# Shaping an antibody interface against a Shouchella response regulator

The target is a LytR/AlgR family response regulator transcription factor from Shouchella.

Target sequence, possibly a single domain: MKIHVSKNRLFVIKRNQMVVISLNELLYIERIGSRSLIQTCTRMVEVNLSLKQISETLPNNFVRSHKSFIINKERIIEINTLNTNTVECVFEGDKSALLTKNNVDILFS

Starting antibody Fv, each chain numbered sequentially: VH: EVQLVESGGGLVQPGGSLRLSCAASGFTISDYSMHWVRQAPGKGLEWVASINLSKGSTYYADSVKGRFTISADTSKNTAYLQMNSLRAEDTAVYYCARLYILDDKKSDESYWGQGTLVTVSS VL: DIQMTQSPSSLSASVGDRVTITCRASQSIVNYLAWYQQKPGKAPKLLIYSTGLLASGVPSRFSGSRSGTDFTLTISSLQPEDFATYYCQQTLDYPLTFGEGTKVEIK

Predicted complex (target, then binder):
């Protein structure tokens, strides 16, 4: 499985298909086990690449917010305290990702 | 194939002690958090203790804090639960598990042992 | 601490019925909720994690959803092998907490 970014689109190249994702619609990416789940407004696309590998292909509005998340900071709707170390980044459709409190300043850069 | 095998359960009098073991195969326990979850006869699931070896952190339910100690021996790929000052309400099947939780490296599965019965009775 | 309130405690249903089980968290847990199935004499089995993601090998008749702090497990068409007790678990923070369980019995 291979990914490629060109002209504001993420291409996910699988054995029998190529999935095309607009970077504007990409909300966040969550790492679960050996898989990374790319969450958009309407879809979830699984890839078997690390968050580090994916992050290297993405523009600067995509930030590593937590050990398990990359977020599109341009799509955040609200931010809520969740516990001592973690805040919730809320996206449209009641979708949420996490941000480590020590990293909150990354949202303002 | 991931496998967890508990041992060390049995009959013990109130105030007594037991040590449970959880032998893991198919993965390296130092890469994950390990958990003990118990179930009293006819009752629901109750979390007991957890160890996160990469952080060096341990966590205990209030009901066992000060009496139980979770530990691990990475050379044997085995987690342990030392249970002291046992009470009748500690009677349960004790499961060792690797769970999907946020505090740990995320896993696409959970794994449970078969359970070992601890009976605390006069 | 995060309390999980599960309902109903038991239900009776026929094969083919739609079954709905609910769990309410005492505070926000976002989508960090798992559902387990447990058959008598067996360890629990993970069905659903992250509110609605199916664990490997779990049939598509199982689904999960959230509305705020209310979480729902749905079995769209109950099968004979689905008689079991079901537990929710919040997966966000320690102490880890489970719902009280829902026993699903054949009518």

Every structure here, and every verdict on whether binding improves, weakens or holds, is computed rather than measured.

## CDR-H3 and the VL loops

Step 1. What do VH K105Y in CDR-H3 and VL N31H in CDR-L1 do together?

Prediction: Predicted affinity rises sharply, and this design becomes the incumbent, the base for further substitutions. Neither original residue has a steady partner. The tyrosine lies against target R31 and K67 and forms a backbone-to-backbone hydrogen bond with G33, while the histidine hydrogen-bonds to target E30. Either or both could drive the gain.

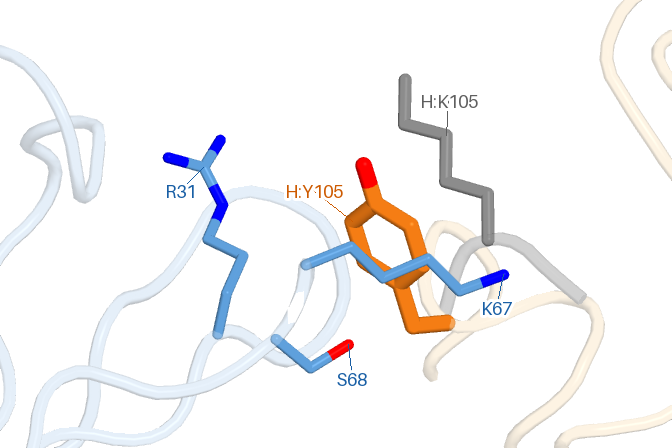
VH K105Y beside target R31, K67 and S68, with the old side chain gray, the new one orange and target residues blue. These views use one predicted model apiece and draw its polar contacts as dashes; the text goes by what most predictions agree on, which may be fewer bonds.

Step 2. What about the next position along, with VH K106L?

Prediction: Predicted affinity holds level, so the incumbent stays. Lysine only grazes target G33, and leucine only grazes R31 and G33, leaving little to bury a hydrophobic side chain against.

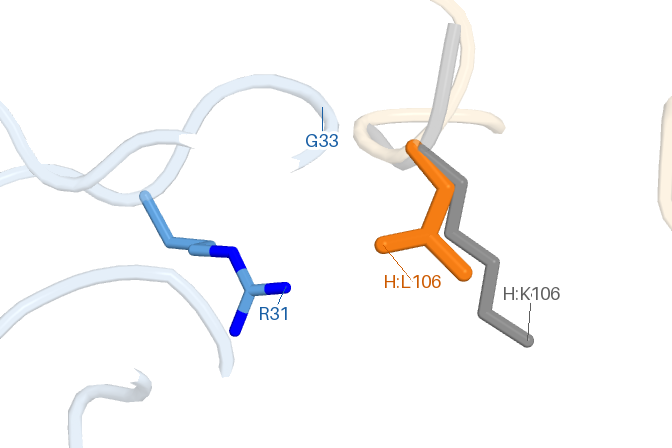
VH K106L with target R31 and G33.

Step 3. How does VH D103Y fare alongside VL V30N and H31N?

Prediction: The trio is expected to hurt badly and is dropped. The variant cannot be placed reliably on the target, so its contacts are unknown. Plausibly, the asparagines disturb valine's packing against target L82 and E88 and histidine's bond to E30. VH D103 has only a marginal contact with target K67 to lose.

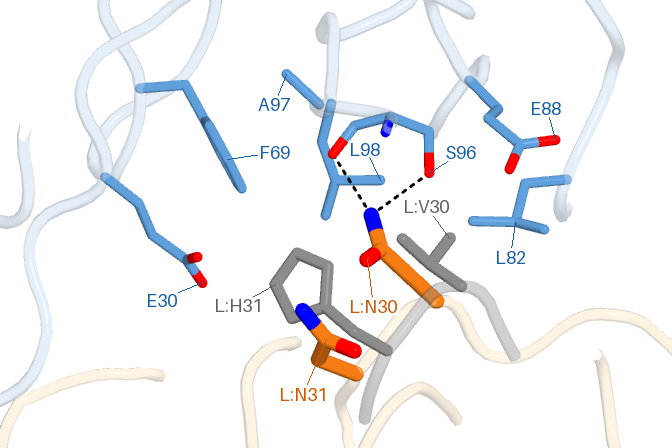
VL V30N and H31N with target E30, F69, L82, E88 and nearby residues.

Step 4. What follows from VL Y49L in the framework, S50D in CDR-L2 and L92I in CDR-L3?

Prediction: Predicted affinity falls steeply, and the incumbent stands. Leucine gives up tyrosine's hydrogen bond to target R35 and most of its contact with I32. Aspartate meets target I32 but brings a negative charge close to E30, a likely repulsion. Isoleucine still rests on target L82, although neighboring VL D93 loses its bond to target N83.

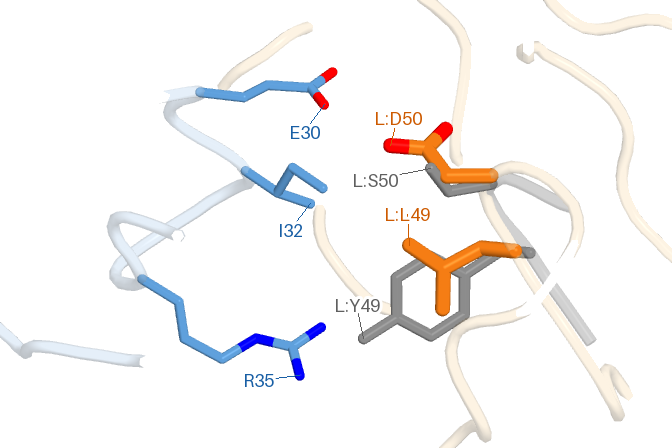
VL Y49L and S50D with target E30, I32 and R35.

## The VH loops and CDR-L2

Step 5. Does VH L53P in CDR-H2 change anything?

Prediction: It is expected to be neutral and is not kept. Neither leucine nor proline steadily engages the target here.

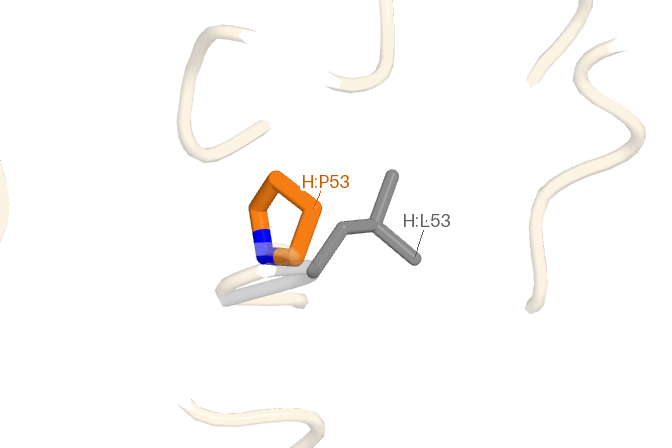
VH L53P, with no target residue near enough to draw.

Step 6. What happens with VH D103Q plus VL Y32L and L53R?

Prediction: The set is expected to hurt greatly and is discarded. Arginine gains a salt bridge to target E46 and packs against L37 and M44, while glutamine finds no steady partner. However, replacing VL Y32 removes a hydrogen bond to target E30 and ring packing against F69 and L98, and VL Y49 loses its bond to target R35. These losses may outweigh the new contacts.

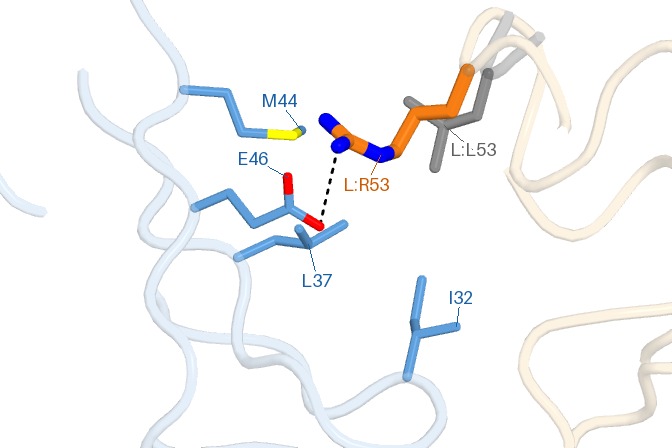
VL L53R with target I32, L37, M44 and E46.

Step 7. How does CDR-H3 take VH I101T?

Prediction: Predicted affinity barely moves, and the incumbent remains. Neither residue makes lasting contact with the target, which probably explains why added polarity matters so little.

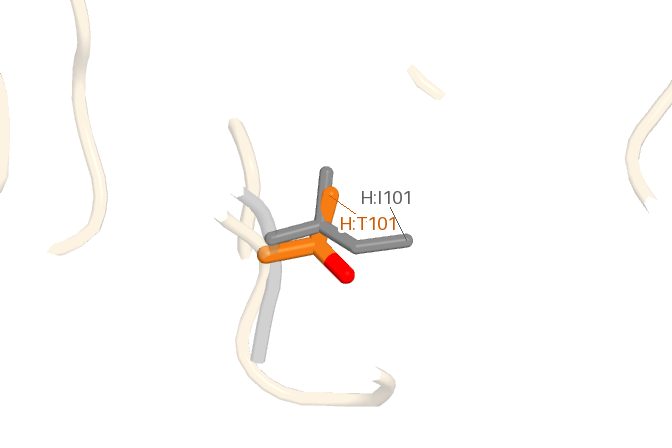
VH I101T, with no target residue within drawing range.

Step 8. What does an aromatic ring do in VH L102F?

Prediction: Little change in binding is expected, so leucine stays. Phenylalanine keeps the contact with target L98 and reaches H66, and VL R66 gains a salt bridge to target E88. Losses elsewhere, including VL Y32 against target L98 and the VL D93 bond to target N83, may cancel the benefit.

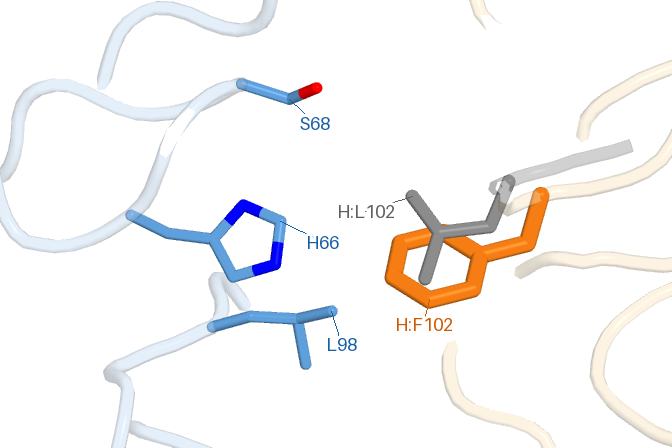
VH L102F with target H66, S68 and L98.

Step 9. What comes of pairing VH K106T with VL S50R?

Prediction: Predicted affinity falls, and the pair is set aside. Threonine, like lysine, merely brushes target G33. Where serine skims target I32, arginine packs against it and forms a salt bridge with E30. Yet VH Y100 loses its packing against target I32, as does VH Y105 against target R31, suggesting that the long side chain crowds CDR-H3.

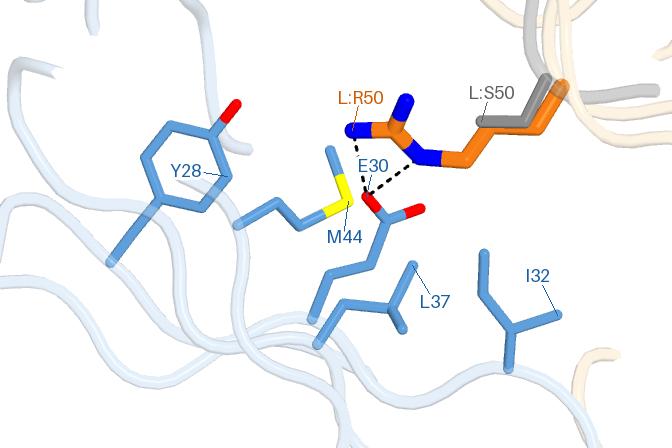
VL S50R with target Y28, E30, I32, L37 and M44.

Step 10. How does a smaller ring fare in VH Y105H?

Prediction: Predicted affinity is about the same, and tyrosine is retained. Histidine preserves the backbone bond to target G33 but loses the packing against R31 and K67, so that packing appears dispensable.

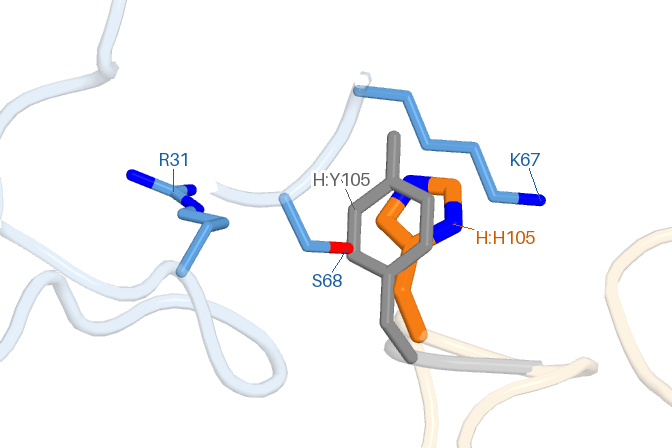
VH Y105H with target R31, K67 and S68.

## CDR-L1 and CDR-H3

Step 11. What is the effect of VH Y100R and L102Q with VL S28R?

Prediction: The combination is expected to help, and all three enter the incumbent. Serine hardly reaches the target, whereas VL R28 forms salt bridges with target E88 and D94. Framework residue VL R66 also gains packing and a salt bridge at target D94. VH R100 loosens the contact with target I32, and VH Q102 still lies against target L98. Charge pairing is the likeliest explanation, though no variant isolates it.

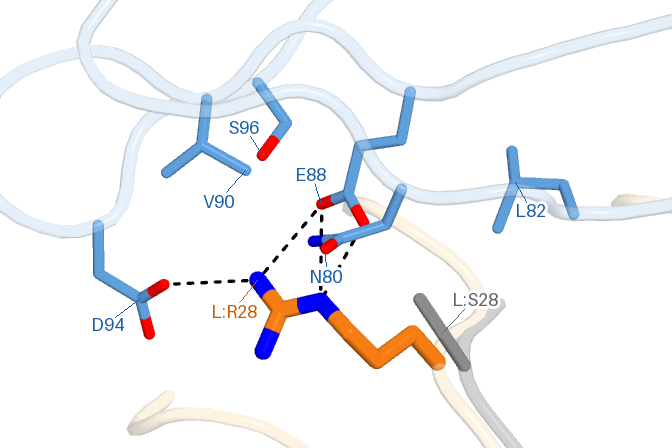
VL S28R with target residues including L82, E88 and D94.

Step 12. Where do VH Y105D and D108S with VL V30W lead?

Prediction: Predicted affinity falls far below the incumbent's, and no trustworthy bound arrangement emerges. Tryptophan may be too bulky for valine's place against target L82, E88 and S96, and aspartate may unsettle the loop where tyrosine bonds to target G33. VH D108 has only a glancing contact beforehand. None is kept.

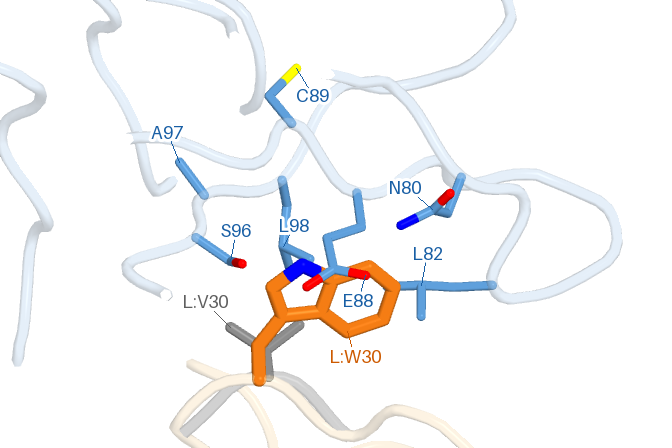
VL V30W laid onto the earlier design's pose, with target residues including L82, E88, S96 and L98.

Step 13. What about the conservative substitutions VH D103E, VH Y105F and VL R28K?

Prediction: They are expected to leave binding much as it is, and the incumbent continues. Phenylalanine keeps tyrosine's contacts and adds target S68, suggesting that the hydroxyl is unnecessary. Lysine retains the salt bridge to target E88 but not D94. Glutamate loses aspartate's faint contact with target K67.

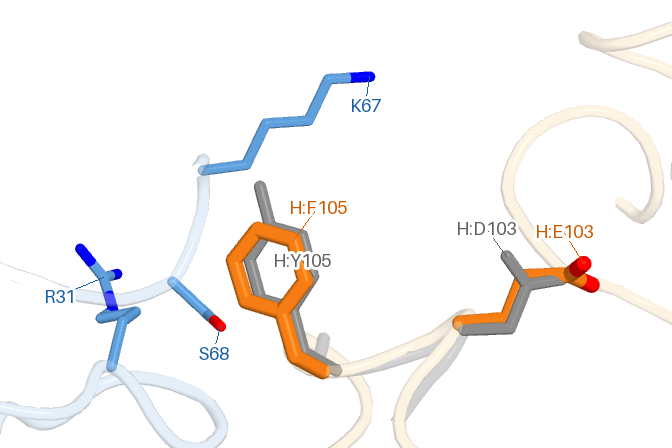
VH Y105F and D103E with target R31, K67 and S68.

## Around target I32 and M44

Step 14. How do VH D108K and VL L53V play out?

Prediction: They are expected to hurt severely and are left behind. Lysine trades a light touch on target G33 for packing against I32 and a salt bridge to E46, while valine still meets M44. Elsewhere, VL Y32 loses its bond to target E30 and VL R66 its salt bridge to target D94, hinting at a costly rearrangement.

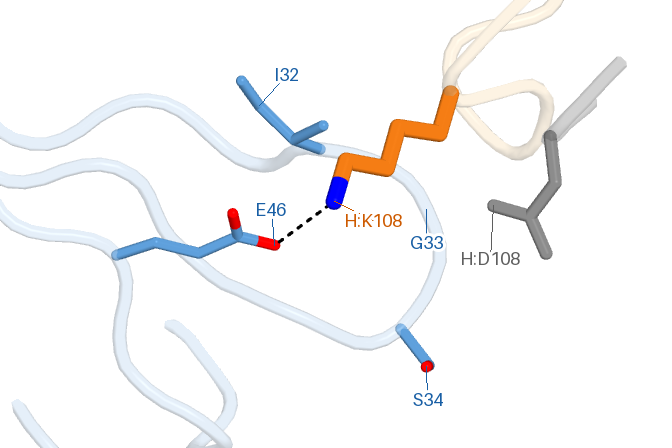
VH D108K with target I32, G33, S34 and E46.

Step 15. What does VL L53T do alone?

Prediction: Predicted affinity falls sharply, so leucine remains. Leucine rests against target M44, but the shorter, more polar threonine makes no steady contact. VL R66 also stops packing against target D94. Hydrophobic reach toward target M44 seems important, although steps 6 and 14 show that touching it is no guarantee.

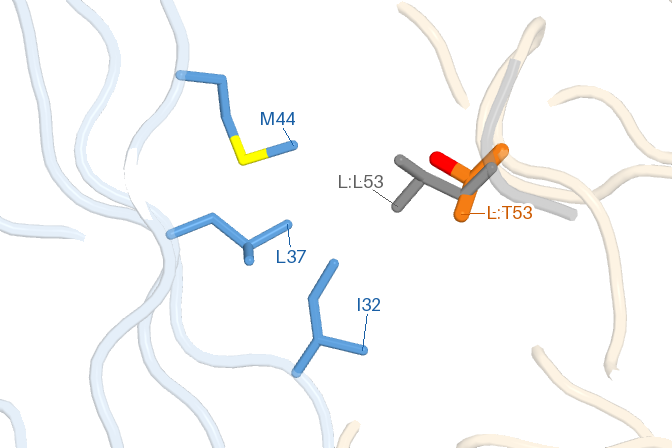
VL L53T with target I32, L37 and M44.

## Around target L98

Step 16. Does VH Q102V shift the balance?

Prediction: Predicted affinity is essentially unchanged, and glutamine stays. Valine contacts target L98, as glutamine, leucine and phenylalanine all do, so this position looks permissive.

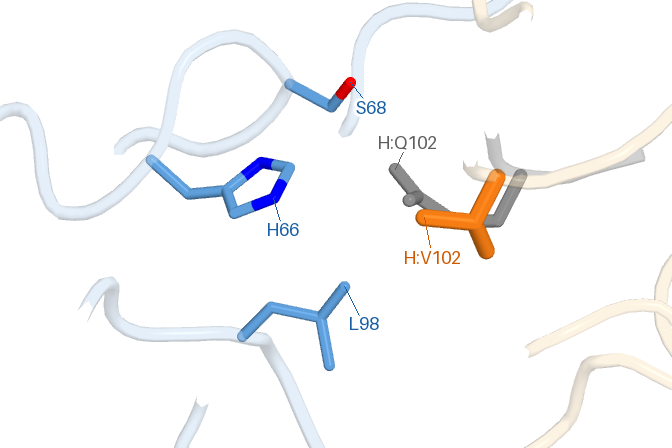
VH Q102V with target H66, S68 and L98.

Step 17. What does a longer side chain do in VL V30M?

Prediction: Predicted affinity rises, and methionine joins the incumbent. It keeps valine's contacts with target E88 and S96, leaves L82 and extends to A97 and L98. A flexible, unbranched chain may fit this surface better, even though VL Y32 loses its packing against target L98 and some contacts with target D94 lapse.

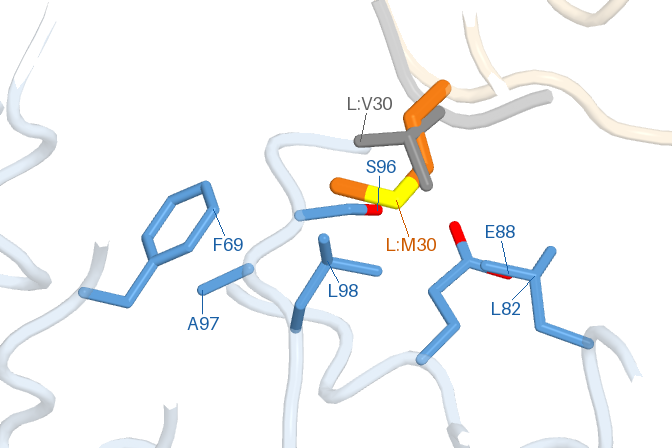
VL V30M with target F69, L82, E88, S96, A97 and L98.

## The whole interface

The best design carries VH Y100R, L102Q and K105Y with VL S28R, V30M and N31H. Its modelled interface is confident, and its predicted affinity is far above the starting design's.

Final sequence: VH: EVQLVESGGGLVQPGGSLRLSCAASGFTISDYSMHWVRQAPGKGLEWVASINLSKGSTYYADSVKGRFTISADTSKNTAYLQMNSLRAEDTAVYYCARLRIQDDYKSDESYWGQGTLVTVSS VL: DIQMTQSPSSLSASVGDRVTITCRASQRIMHYLAWYQQKPGKAPKLLIYSTGLLASGVPSRFSGSRSGTDFTLTISSLQPEDFATYYCQQTLDYPLTFGEGTKVEIK

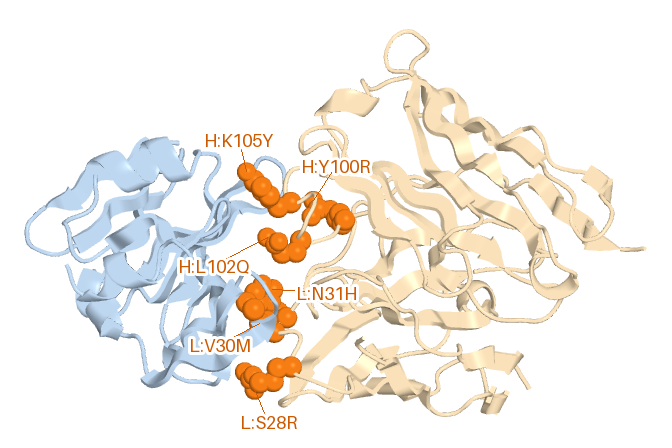
The final complex, with the target pale blue, the binder pale orange and side chains that differ from the start as orange spheres.

The predictions favor a CDR-L1 that combines charge, packing and hydrogen bonding. That means arginine or lysine at VL 28 near acidic target E88, methionine at VL 30 reaching target A97 and L98, and VL H31 and Y32 bonding to target E30. They also favor keeping VL L53 against target M44 and VL Y49 bonded to target R35. VL R66, L92 and D93 add contacts with target D94, L82 and N83, respectively.

In CDR-H3, tyrosine, phenylalanine or histidine at VH 105 preserves the backbone bond to target G33. VH 102 accepts varied side chains, and the single substitutions at VH 53, 101 and 106 make little predicted difference.

The clearest thing to avoid is threonine at VL 53. Combined substitutions also argue, less directly, against asparagine or tryptophan at VL 30, charges at VL 50, and leucine in place of VL Y32 or Y49. Across these predictions, a new salt bridge to target E30 or E46 does not pay when established contacts are lost along with it.